Antibody replacements against a Paenibacillus stress protein

The surface this antibody covers is mostly helical, running on through a short loop into a strand, and it mixes hydrophobic side chains with a few charged ones. It belongs to a stress protein from Paenibacillus, and the sequence used may be just one domain of that protein. The binder is an antibody Fv, numbered sequentially along each chain. Every structure and binding effect here comes from computation, and none has been measured.

Target: MYEHLVLLKVKDSFTAEQREETVKKALAFKEEVPGILGISAGVIETENPQHKQGFALALRLTFEDKQACLHYDAHPAHQAFLKEVGPYIEEIIIADYPF

Starting design: VH: QVQLPESGPRLVKPSETLSLTCSVSGESDPSPIYIDTWIRQHPGKGLEWIGNIYSDGLTFYSPSLKTRLTISIDTSKNQFYLRLNSATAADTAVYYCAREIQEKNDYFGYLPVGMVWGQGTTVTVSS VL: DIVMTQSPLSLPVTPGEPASISCRSSQSLLWIGRYYFLDWYLQKPGQSPQLLIYLASNRASGVPDRFSGSGSGTYFTLKISRVEAEDVGVYYCMQDLQDPQTFGQGTKVEIK

This is the structural model for those sequences.
């Protein structure tokens, strides 16, 4: 199995409603993209600013294998999502690992 | 080198459907996903994006055309299609197909690195 | 829609001299805090457009190094360090940040 973790820092102009909509769109990947075994996404509620580091959204995708993760990376649903959200993203952290 | 010849009728009567085919060939290292695009150029004017289609059939359309517009794909033939219903003289233009080139990048997934264009086909809508 | 405004719309040039074209977008073209989704195309007389510059500053394969792109945010520039006769045609900037993709009006470059 292969884990894909994403943290997003977004512009202040990206409203709470837009952030929640983004989470809903990310959760929809489970039905749109082959090879996703599990997904979670949410607005980050970490209270300590030193731990949060200004990041606002988190995504976790579990894939069947690394190949499924690579196919997600190139998948049109993922690319359309990035085209829509990307203008509001200030920073991304990605962690990929097998398990 | 990638080639994208456009084909279809050059003369269309008002109220009829404008219908074009783009055939893609010559890719030596094809992307795992297709992002194929239609663009038009009115006589003496600039370029206007019409819409695109991904290899899985997902489409995006220009808001001004979307009520009349259908873009479709046949991946087994490496072809994609434009249908524009209820044609008027305002639809007279050179129609281009294009394929968006994408490259894997070291920061984030795939990035669009521009388009390769067909040679264009002139469509005249006239009574 | 993102409006793209080019300046100048007509640019008469003398071969061997530099040329500069500007493109302004109605909103920032920044994507994921890192890339500007701004391309430059040249449409030579009687031809389809061909890519010159992608992601604001990267020359496409086979494009001479006399062409350079720069800019950030909402303001971008294409420069030709020494214009050659084969550089005539209409230059377009294009944004690929949002659908619909949109083009500038074009800049016609021609020999004086």
């Amino acid at each position: 199995m292969y884990e894909h973790l994403v943290l997003l820092k977004v512009k202040d102009s990206f409203t709470a409603e837009q952030r929640e909509e983004t989470v809903k769109k990310a959760l929809a990947f489970k039905e749109e993209v082959p090879g996703i075994l599990g997904i979670s996404a949410g607005v980050i509620e970490t209270e300590n600013p030193q731990h949060k580091q200004g990041f606002a959204l988190a995504l976790r995708l579990t894939f069947e294998d690394k190949q499924a993760c690579l196919h997600y990376d190139a998948h049109p649903a993922h690319q359309a999502f990035l085209k829509e959200v990307g203008p509001y993203i200030e920073e991304i952290i990605i962690a990929d690992y097998p398990f | 080198q990638v080639q994208l010849p456009e084909s279809g009728p050059r003369l269309v009567k008002p109220s009829e459907t404008l219908s074009l085919t783009c055939s893609v060939s010559g890719e030596s290292d094809p992307s795992p996903i297709y992002i194929d695009t239609w663009i038009r150029q009115h006589p003496g004017k600039g370029l206007e994006w019409i819409g695109n289609i991904y290899s899985d059939g997902l489409t995006f359309y220009s808001p001004s055309l979307k009520t009349r517009l259908t873009i479709s794909i046949d991946t087994s033939k490496n072809q994609f299609y434009l249908r524009l219903n209820s044609a008027t003289a305002a639809d007279t233009a050179v129609y281009y197909c294009a394929r968006e080139i994408q490259e894997k990048n070291d920061y984030f997934g795939y990035l669009p690195v521009g388009m390769v264009w067909g040679q264009g086909t002139t469509v005249t809508v006239s009574s | 829609d993102i409006v793209m405004t080019q300046s100048p719309l007509s640019l008469p040039v003398t071969p061997g001299e530099p040329a500069s074209i500007s493109c302004r977008s109605s909103q920032s073209l920044l994507w994921i805090g890192r890339y500007y989704f701004l391309d430059w195309y040249l449409q030579k007389p009687g031809q389809s457009p061909q890519l010159l510059i992608y992601l604001a500053s990267n020359r496409a394969s086979g494009v001479p190094d006399r062409f350079s792109g720069s800019g950030s945010g909402t303001y971008f520039t294409l420069k030709i360090s020494r214009v050659e006769a084969e550089d005539v045609g209409v230059y377009y900037c294009m944004q690929d940040l949002q659908d619909p993709q949109t083009f500038g009006q074009g800049t016609k470059v021609e020999i004086k």

At the start, the heavy chain lies over target Asp73, Ala74 and Pro76, and its CDR-H3 loop reaches Leu82, Ile92 and Ile94. The light chain meets target Lys83 and the stretch from Gly86 to Ile89. Each variant is built on the baseline, the best design so far, and compared with it.

1. What does heavy-chain F108Y do in CDR-H3, where Phe108 rests against target Leu82, Ile92 and Ile94? The replacement is expected to enhance affinity, and it enters the baseline. Tyr108 keeps those hydrophobic contacts and makes a hydrogen bond to target His78. The likely benefit is that the added hydroxyl finds a polar partner while the ring goes on covering the patch.

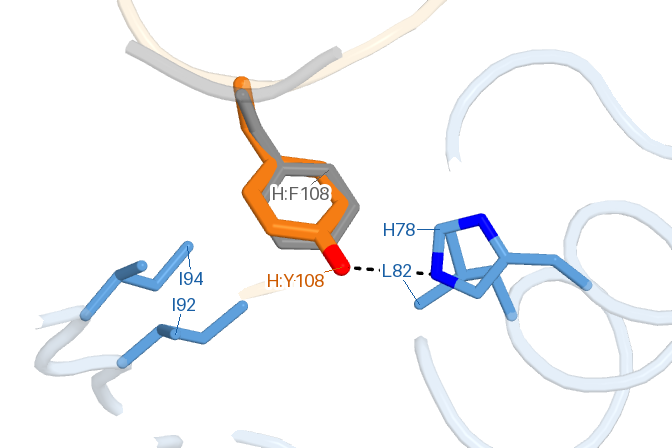
Heavy-chain F108Y beside target His78, Leu82, Ile92 and Ile94, with the old side chain gray, the new one orange and the target's residues blue. Here and below, any dashes link polar atoms that lie close in one sampled model; the discussion ignores those that don't recur across predictions.

2. How does light-chain I32F fare in CDR-L1, where Ile32 makes a backbone-to-backbone hydrogen bond with target Gly86 and leans on Ile89 and Ile92? It ranks far worse, and the baseline stands. The variant cannot be placed reliably on the target, so its contacts are unknown. A broad, rigid ring may fit poorly where the two backbones approach so closely.

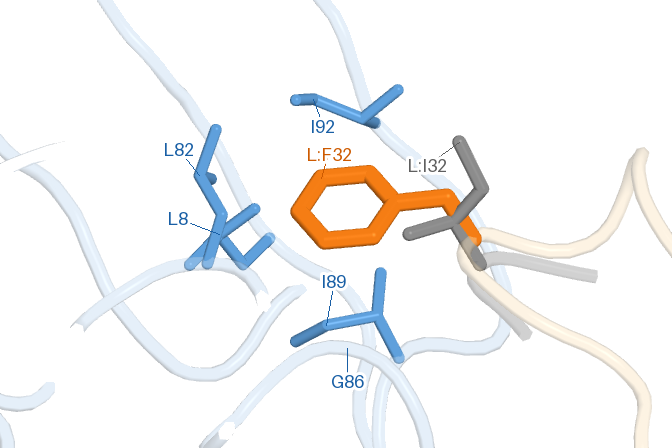
Light-chain I32F with target Leu8, Leu82, Gly86, Ile89 and Ile92.

3. What happens when light-chain I32F comes with heavy-chain G109N, at a CDR-H3 glycine that only grazes target Asp73? This pair also ranks far worse and yields no trustworthy complex. Since I32F does as much alone, we learn little about Asn109 beyond its failure to compensate.

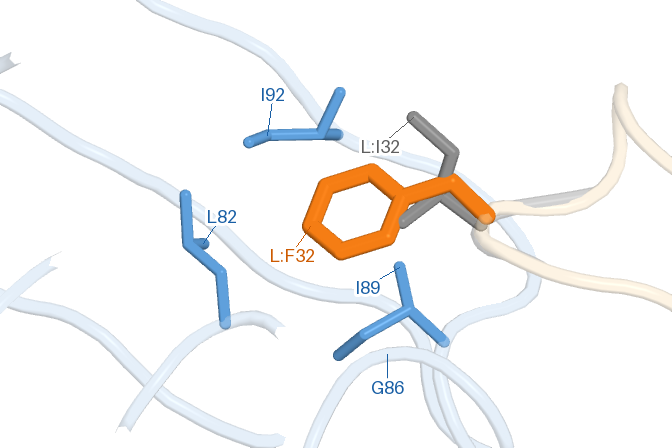
Light-chain I32F with target Leu82, Gly86, Ile89 and Ile92.

4. What about light-chain I32T, a smaller, polar side chain where Ile32 meets target Ile89 and Ile92? Affinity is expected to fall sharply, and the binding arrangement is again uncertain. Threonine branches like isoleucine but offers less nonpolar surface. Together with the phenylalanine result, this suggests that the site needs both the shape and the hydrophobic character of isoleucine.

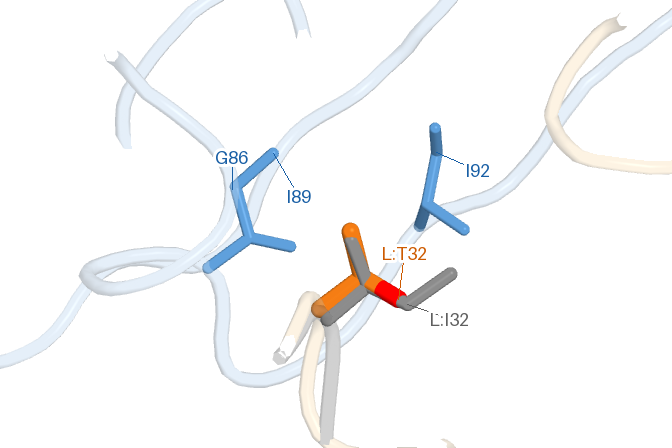
Light-chain I32T with target Gly86, Ile89 and Ile92.

5. Where do heavy-chain S55W and Y108I lead, given that Ser55 in CDR-H2 just brushes target Pro76, while Tyr108 bonds to His78 and covers the hydrophobic patch? The variant ranks about the same, and neither replacement is kept. Trp55 settles against Pro76, but Ile108 retains only Leu82. Heavy-chain Lys104 also loses its salt bridge to target Asp73, and heavy-chain Tyr110 loses contact with the same residue. The tryptophan may offset these losses, although the pair cannot establish that.

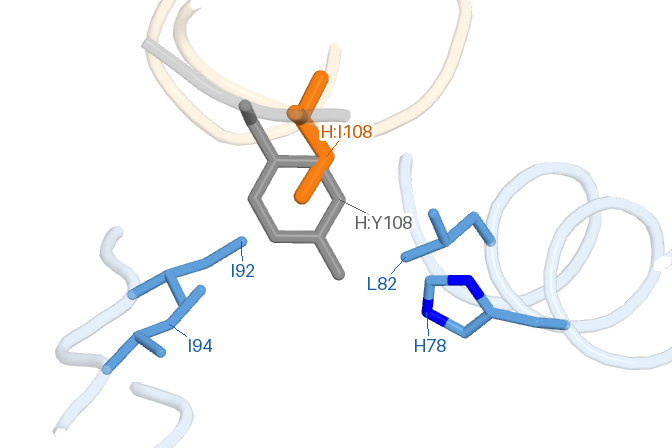
Heavy-chain Y108I with target His78, Leu82, Ile92 and Ile94.

6. What follows from light-chain L30S and L97F, when Leu30 in CDR-L1 skims target Pro87 and Leu97 in CDR-L3 sits against it? The combination ranks far worse, with no dependable model of the complex. A ring at position 97 might crowd the proline, or serine might support CDR-L1 less well, and we cannot separate the two possibilities.

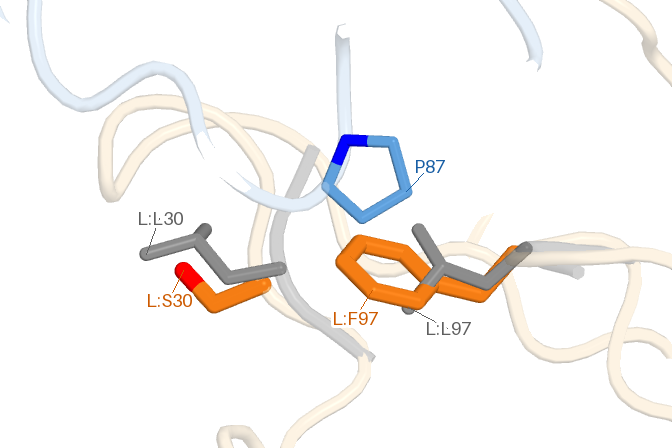
Light-chain L97F and L30S near target Pro87, with the variant superimposed on the baseline's pose.

7. How does light-chain G33P behave in CDR-L1, where the backbone of Gly33 hydrogen-bonds to that of target Ile89? It is expected to reduce affinity greatly, and no convincing placement emerges. Proline has no backbone NH and cannot adopt many of the conformations open to glycine, so it probably disturbs the pairing of the two backbones.

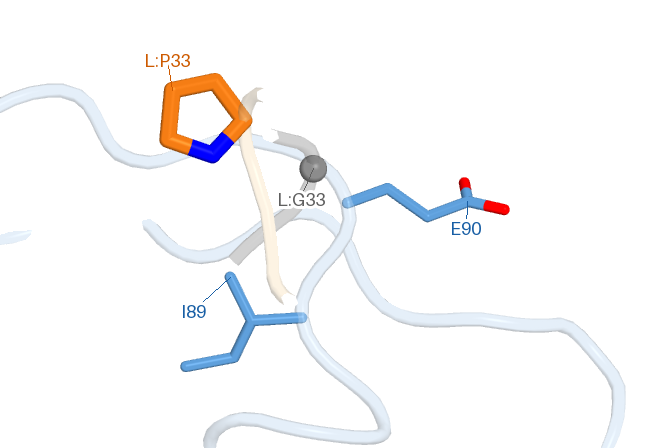
Light-chain G33P near target Ile89 and Glu90, with the variant superimposed on the baseline's pose.

8. What does light-chain L30F do alone, at the leucine that makes only glancing contact with target Pro87? The variant ranks far worse, and its position on the target is unresolved. So faint an original contact does not explain so large an effect. Perhaps the ring alters the shape of CDR-L1, whose next residues meet the target directly.

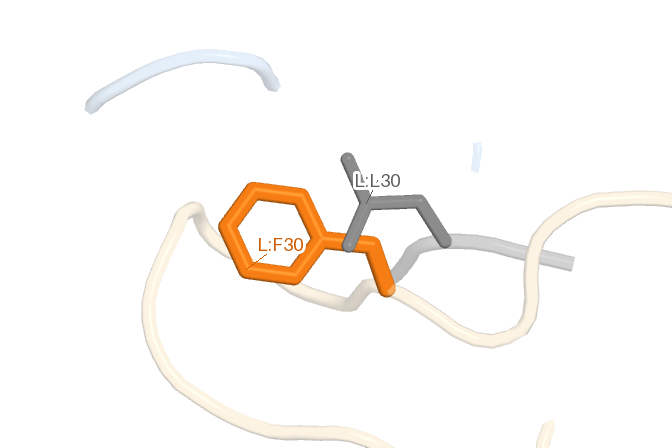
Light-chain L30F, with no target residue near enough to be drawn.

9. And what of light-chain L30P, at that same position by target Pro87, paired with heavy-chain P32A, at a CDR-H1 proline with no consistent target contact? Once more the ranking is far worse and the complex uncertain. One loop gains a backbone constraint while another loses one. Either change could shift a loop, but the contacts give no way to decide.

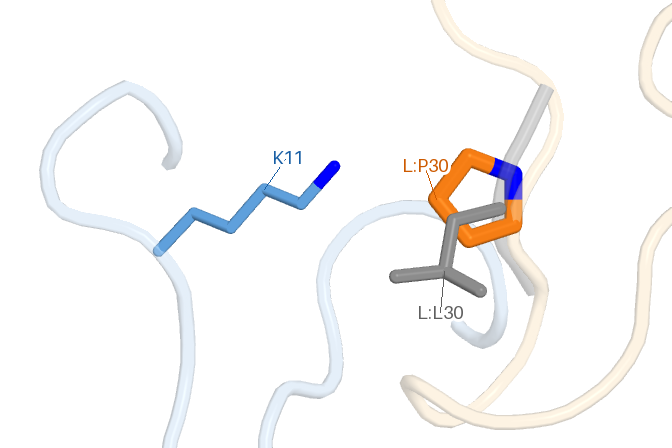
Light-chain L30P with target Lys11.

10. What comes of heavy-chain Y110S with light-chain D96Y, where Tyr110 lies against target Asp73 and Ala74, and Asp96 forms a salt bridge with target Lys83? A large loss of affinity is expected, and the model offers no reliable contacts. The pair removes a broad ring from CDR-H3 and a complementary charge from CDR-L3, either of which could account for the result.

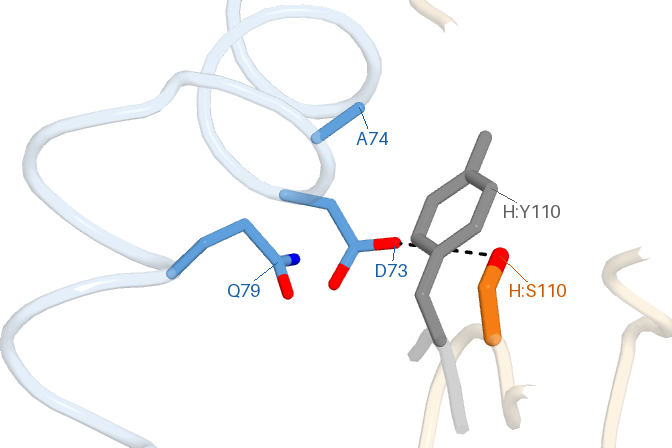
Heavy-chain Y110S with target Asp73, Ala74 and Gln79.

11. How do heavy-chain K104Y and G109Y fare around target Asp73, which forms a salt bridge with Lys104 and lightly touches Gly109? They rank far worse, leaving no credible bound structure. The lost charge is one candidate cause, but variant 5 loses that bridge without an overall penalty. Crowding or distortion of CDR-H3 by the new rings may therefore matter too.

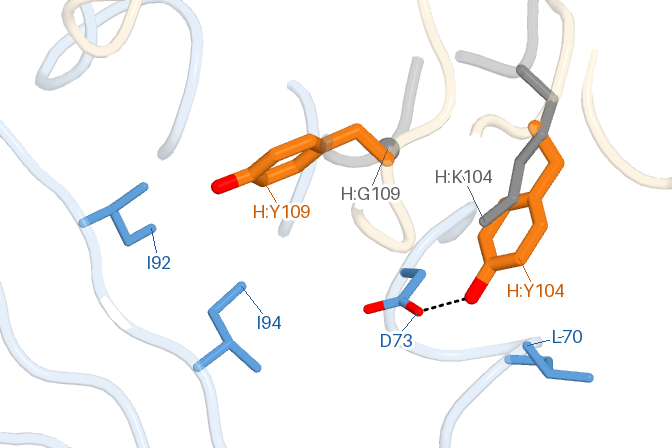
Heavy-chain K104Y and G109Y with target Leu70, Asp73, Ile92 and Ile94.

12. What is the effect of heavy-chain I33F with light-chain G33H, where Ile33 in CDR-H1 contacts target Ala74 and Gln79, and Gly33 pairs with the backbone of target Ile89? The variant ranks far worse and cannot be positioned with confidence. Both replacements add bulk close to the target. The result fits a need for glycine in the light-chain loop, as with G33P, though the phenylalanine may contribute.

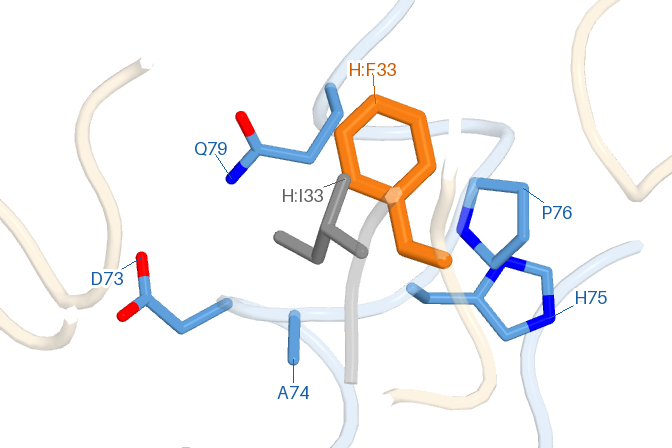
Heavy-chain I33F with target Asp73, Ala74, His75, Pro76 and Gln79.

13. What does light-chain W31N do in CDR-L1, where Trp31 spreads over target Leu82, Gly86 and Pro87 and hydrogen-bonds to the backbone of Leu82? Affinity is expected to drop steeply, and no reliable arrangement is found. Asparagine can still make hydrogen bonds, but it is small and polar, so the lost covering of this nonpolar surface is the likely cost.

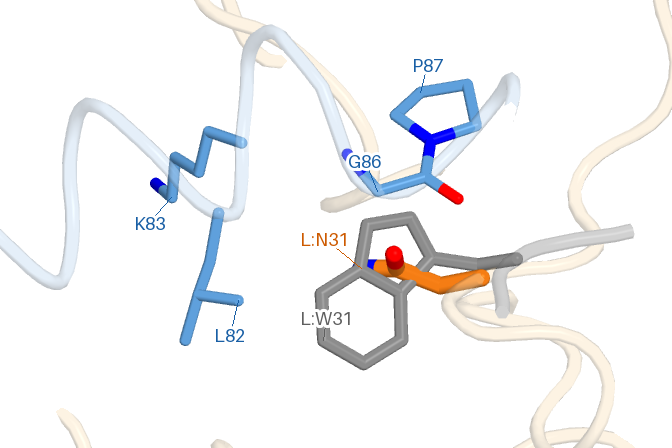
Light-chain W31N with target Leu82, Lys83, Gly86 and Pro87.

14. How about heavy-chain Q102L with light-chain D99N, where Gln102 in CDR-H3 hardly reaches target Gln79, and Asp99 in CDR-L3 forms a salt bridge with target Lys83? This variant ranks better, and both replacements join the baseline. Leu102 now rests on Gln79. Asn99 keeps only a faint contact with Lys83, while light-chain Asp96 gains a backbone hydrogen bond with that lysine. Closer packing may help, and one acidic partner may be enough for Lys83, but the gain belongs to the pair.

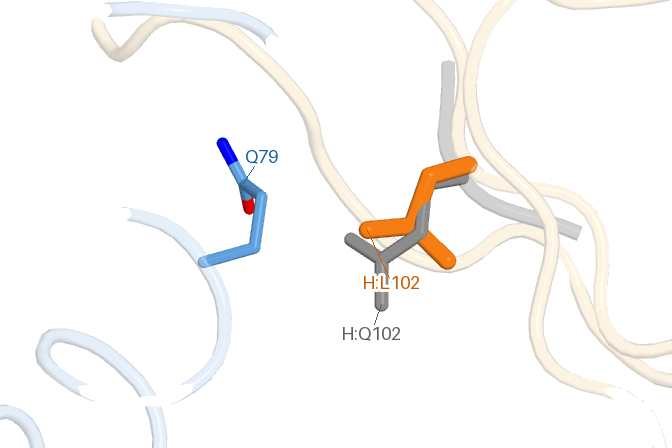
Heavy-chain Q102L with target Gln79.

15. What do heavy-chain I33V and light-chain L30E bring, when Ile33 contacts target Ala74 and Gln79, and Leu30 grazes target Gly86 and Pro87? Together they are expected to enhance affinity, and both are carried forward. Val33 keeps Ala74 but gives up Gln79, while Glu30 forms a salt bridge with target Lys11. That bridge is a plausible source of the gain, although the valine's share is unknown. Serine, phenylalanine and proline, tried earlier at position 30, offer no such charge.

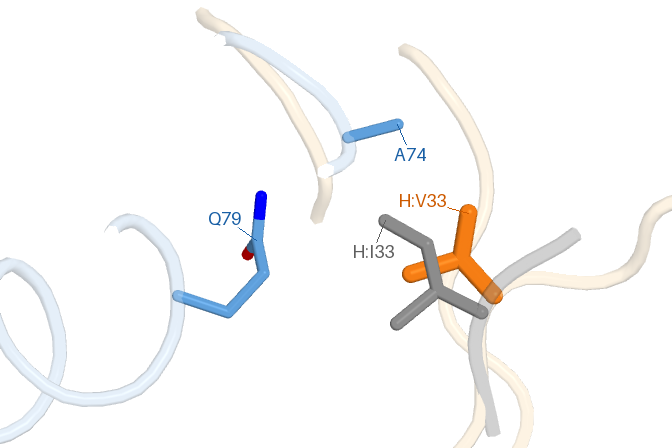
Heavy-chain I33V with target Ala74 and Gln79.

16. What results from heavy-chain Y54Q with light-chain L97S, where Tyr54 in CDR-H2 lies along target Pro76, Gln79 and Ala80, and Leu97 sits on target Pro87? The pair ranks far worse and is set aside. Gln54 still touches Pro76 and hydrogen-bonds to its backbone, but loses Gln79 and Ala80. Ser97 only brushes Lys83 and Pro87. The new hydrogen bond apparently cannot make up for thinner packing at the two sites.

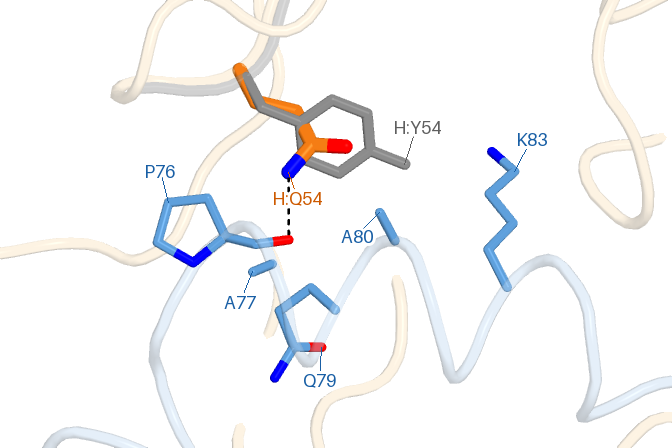
Heavy-chain Y54Q with target Pro76, Ala77, Gln79, Ala80 and Lys83.

17. What happens with light-chain W31F and Q98E, where Trp31 covers target Leu82, Gly86 and Pro87 and bonds to the Leu82 backbone, and Gln98 in CDR-L3 skims target Lys83? Affinity is expected to stay about level, so the baseline is retained. Phe31 keeps the packing without the hydrogen bond, and Glu98 remains at the fringe of Lys83 without forming a salt bridge. Set beside W31N, this suggests that the aromatic surface matters more than the bond.

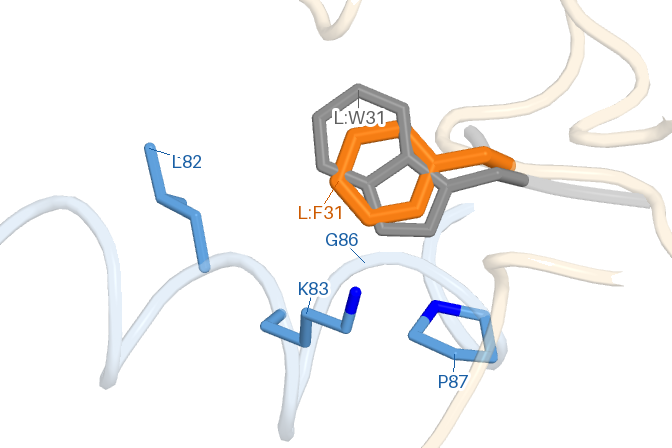
Light-chain W31F with target Leu82, Lys83, Gly86 and Pro87.

The best design overall is variant 15, which carries heavy-chain I33V, Q102L and F108Y with light-chain L30E and D99N. It ranks far better than the start, and its predicted interface is moderately confident. In this final model, heavy-chain Tyr108 contacts target Leu82 and Ile92, but the earlier His78 bond and Ile94 contact are no longer seen.

Final design: VH: QVQLPESGPRLVKPSETLSLTCSVSGESDPSPVYIDTWIRQHPGKGLEWIGNIYSDGLTFYSPSLKTRLTISIDTSKNQFYLRLNSATAADTAVYYCAREILEKNDYYGYLPVGMVWGQGTTVTVSS VL: DIVMTQSPLSLPVTPGEPASISCRSSQSLEWIGRYYFLDWYLQKPGQSPQLLIYLASNRASGVPDRFSGSGSGTYFTLKISRVEAEDVGVYYCMQDLQNPQTFGQGTKVEIK

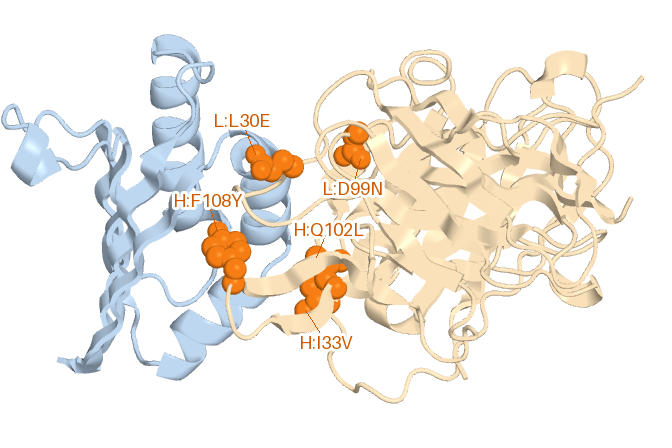
The whole final complex, with the target pale blue, the binder pale orange and the side chains that differ from the start as orange spheres.

What, then, does this target want from a binder? The clearest predicted preferences lie in CDR-L1, which follows the target from Leu82 to Ile89. They favor an aromatic ring at light-chain position 31, isoleucine at 32 and glycine at 33, with the last two pairing backbone to backbone with the target. On the heavy chain, they favor tyrosine over phenylalanine at 108, against target Leu82 and Ile92, although isoleucine is tolerated there alongside S55W.

The remaining preferences rest on paired replacements and are less certain. The predictions favor heavy-chain Tyr54, Leu102 and Tyr110 along the helical surface around target Gln79, a compact heavy-chain Val33 at Ala74, and light-chain Leu97 on Pro87. They also favor complementary charges, with light-chain Glu30 facing target Lys11, light-chain Asp96 facing Lys83 and, more tentatively, heavy-chain Lys104 facing Asp73. They weigh against proline in CDR-L1, phenylalanine at light-chain position 30 or 32, and small polar residues wherever a ring or branched hydrocarbon side chain covers the target.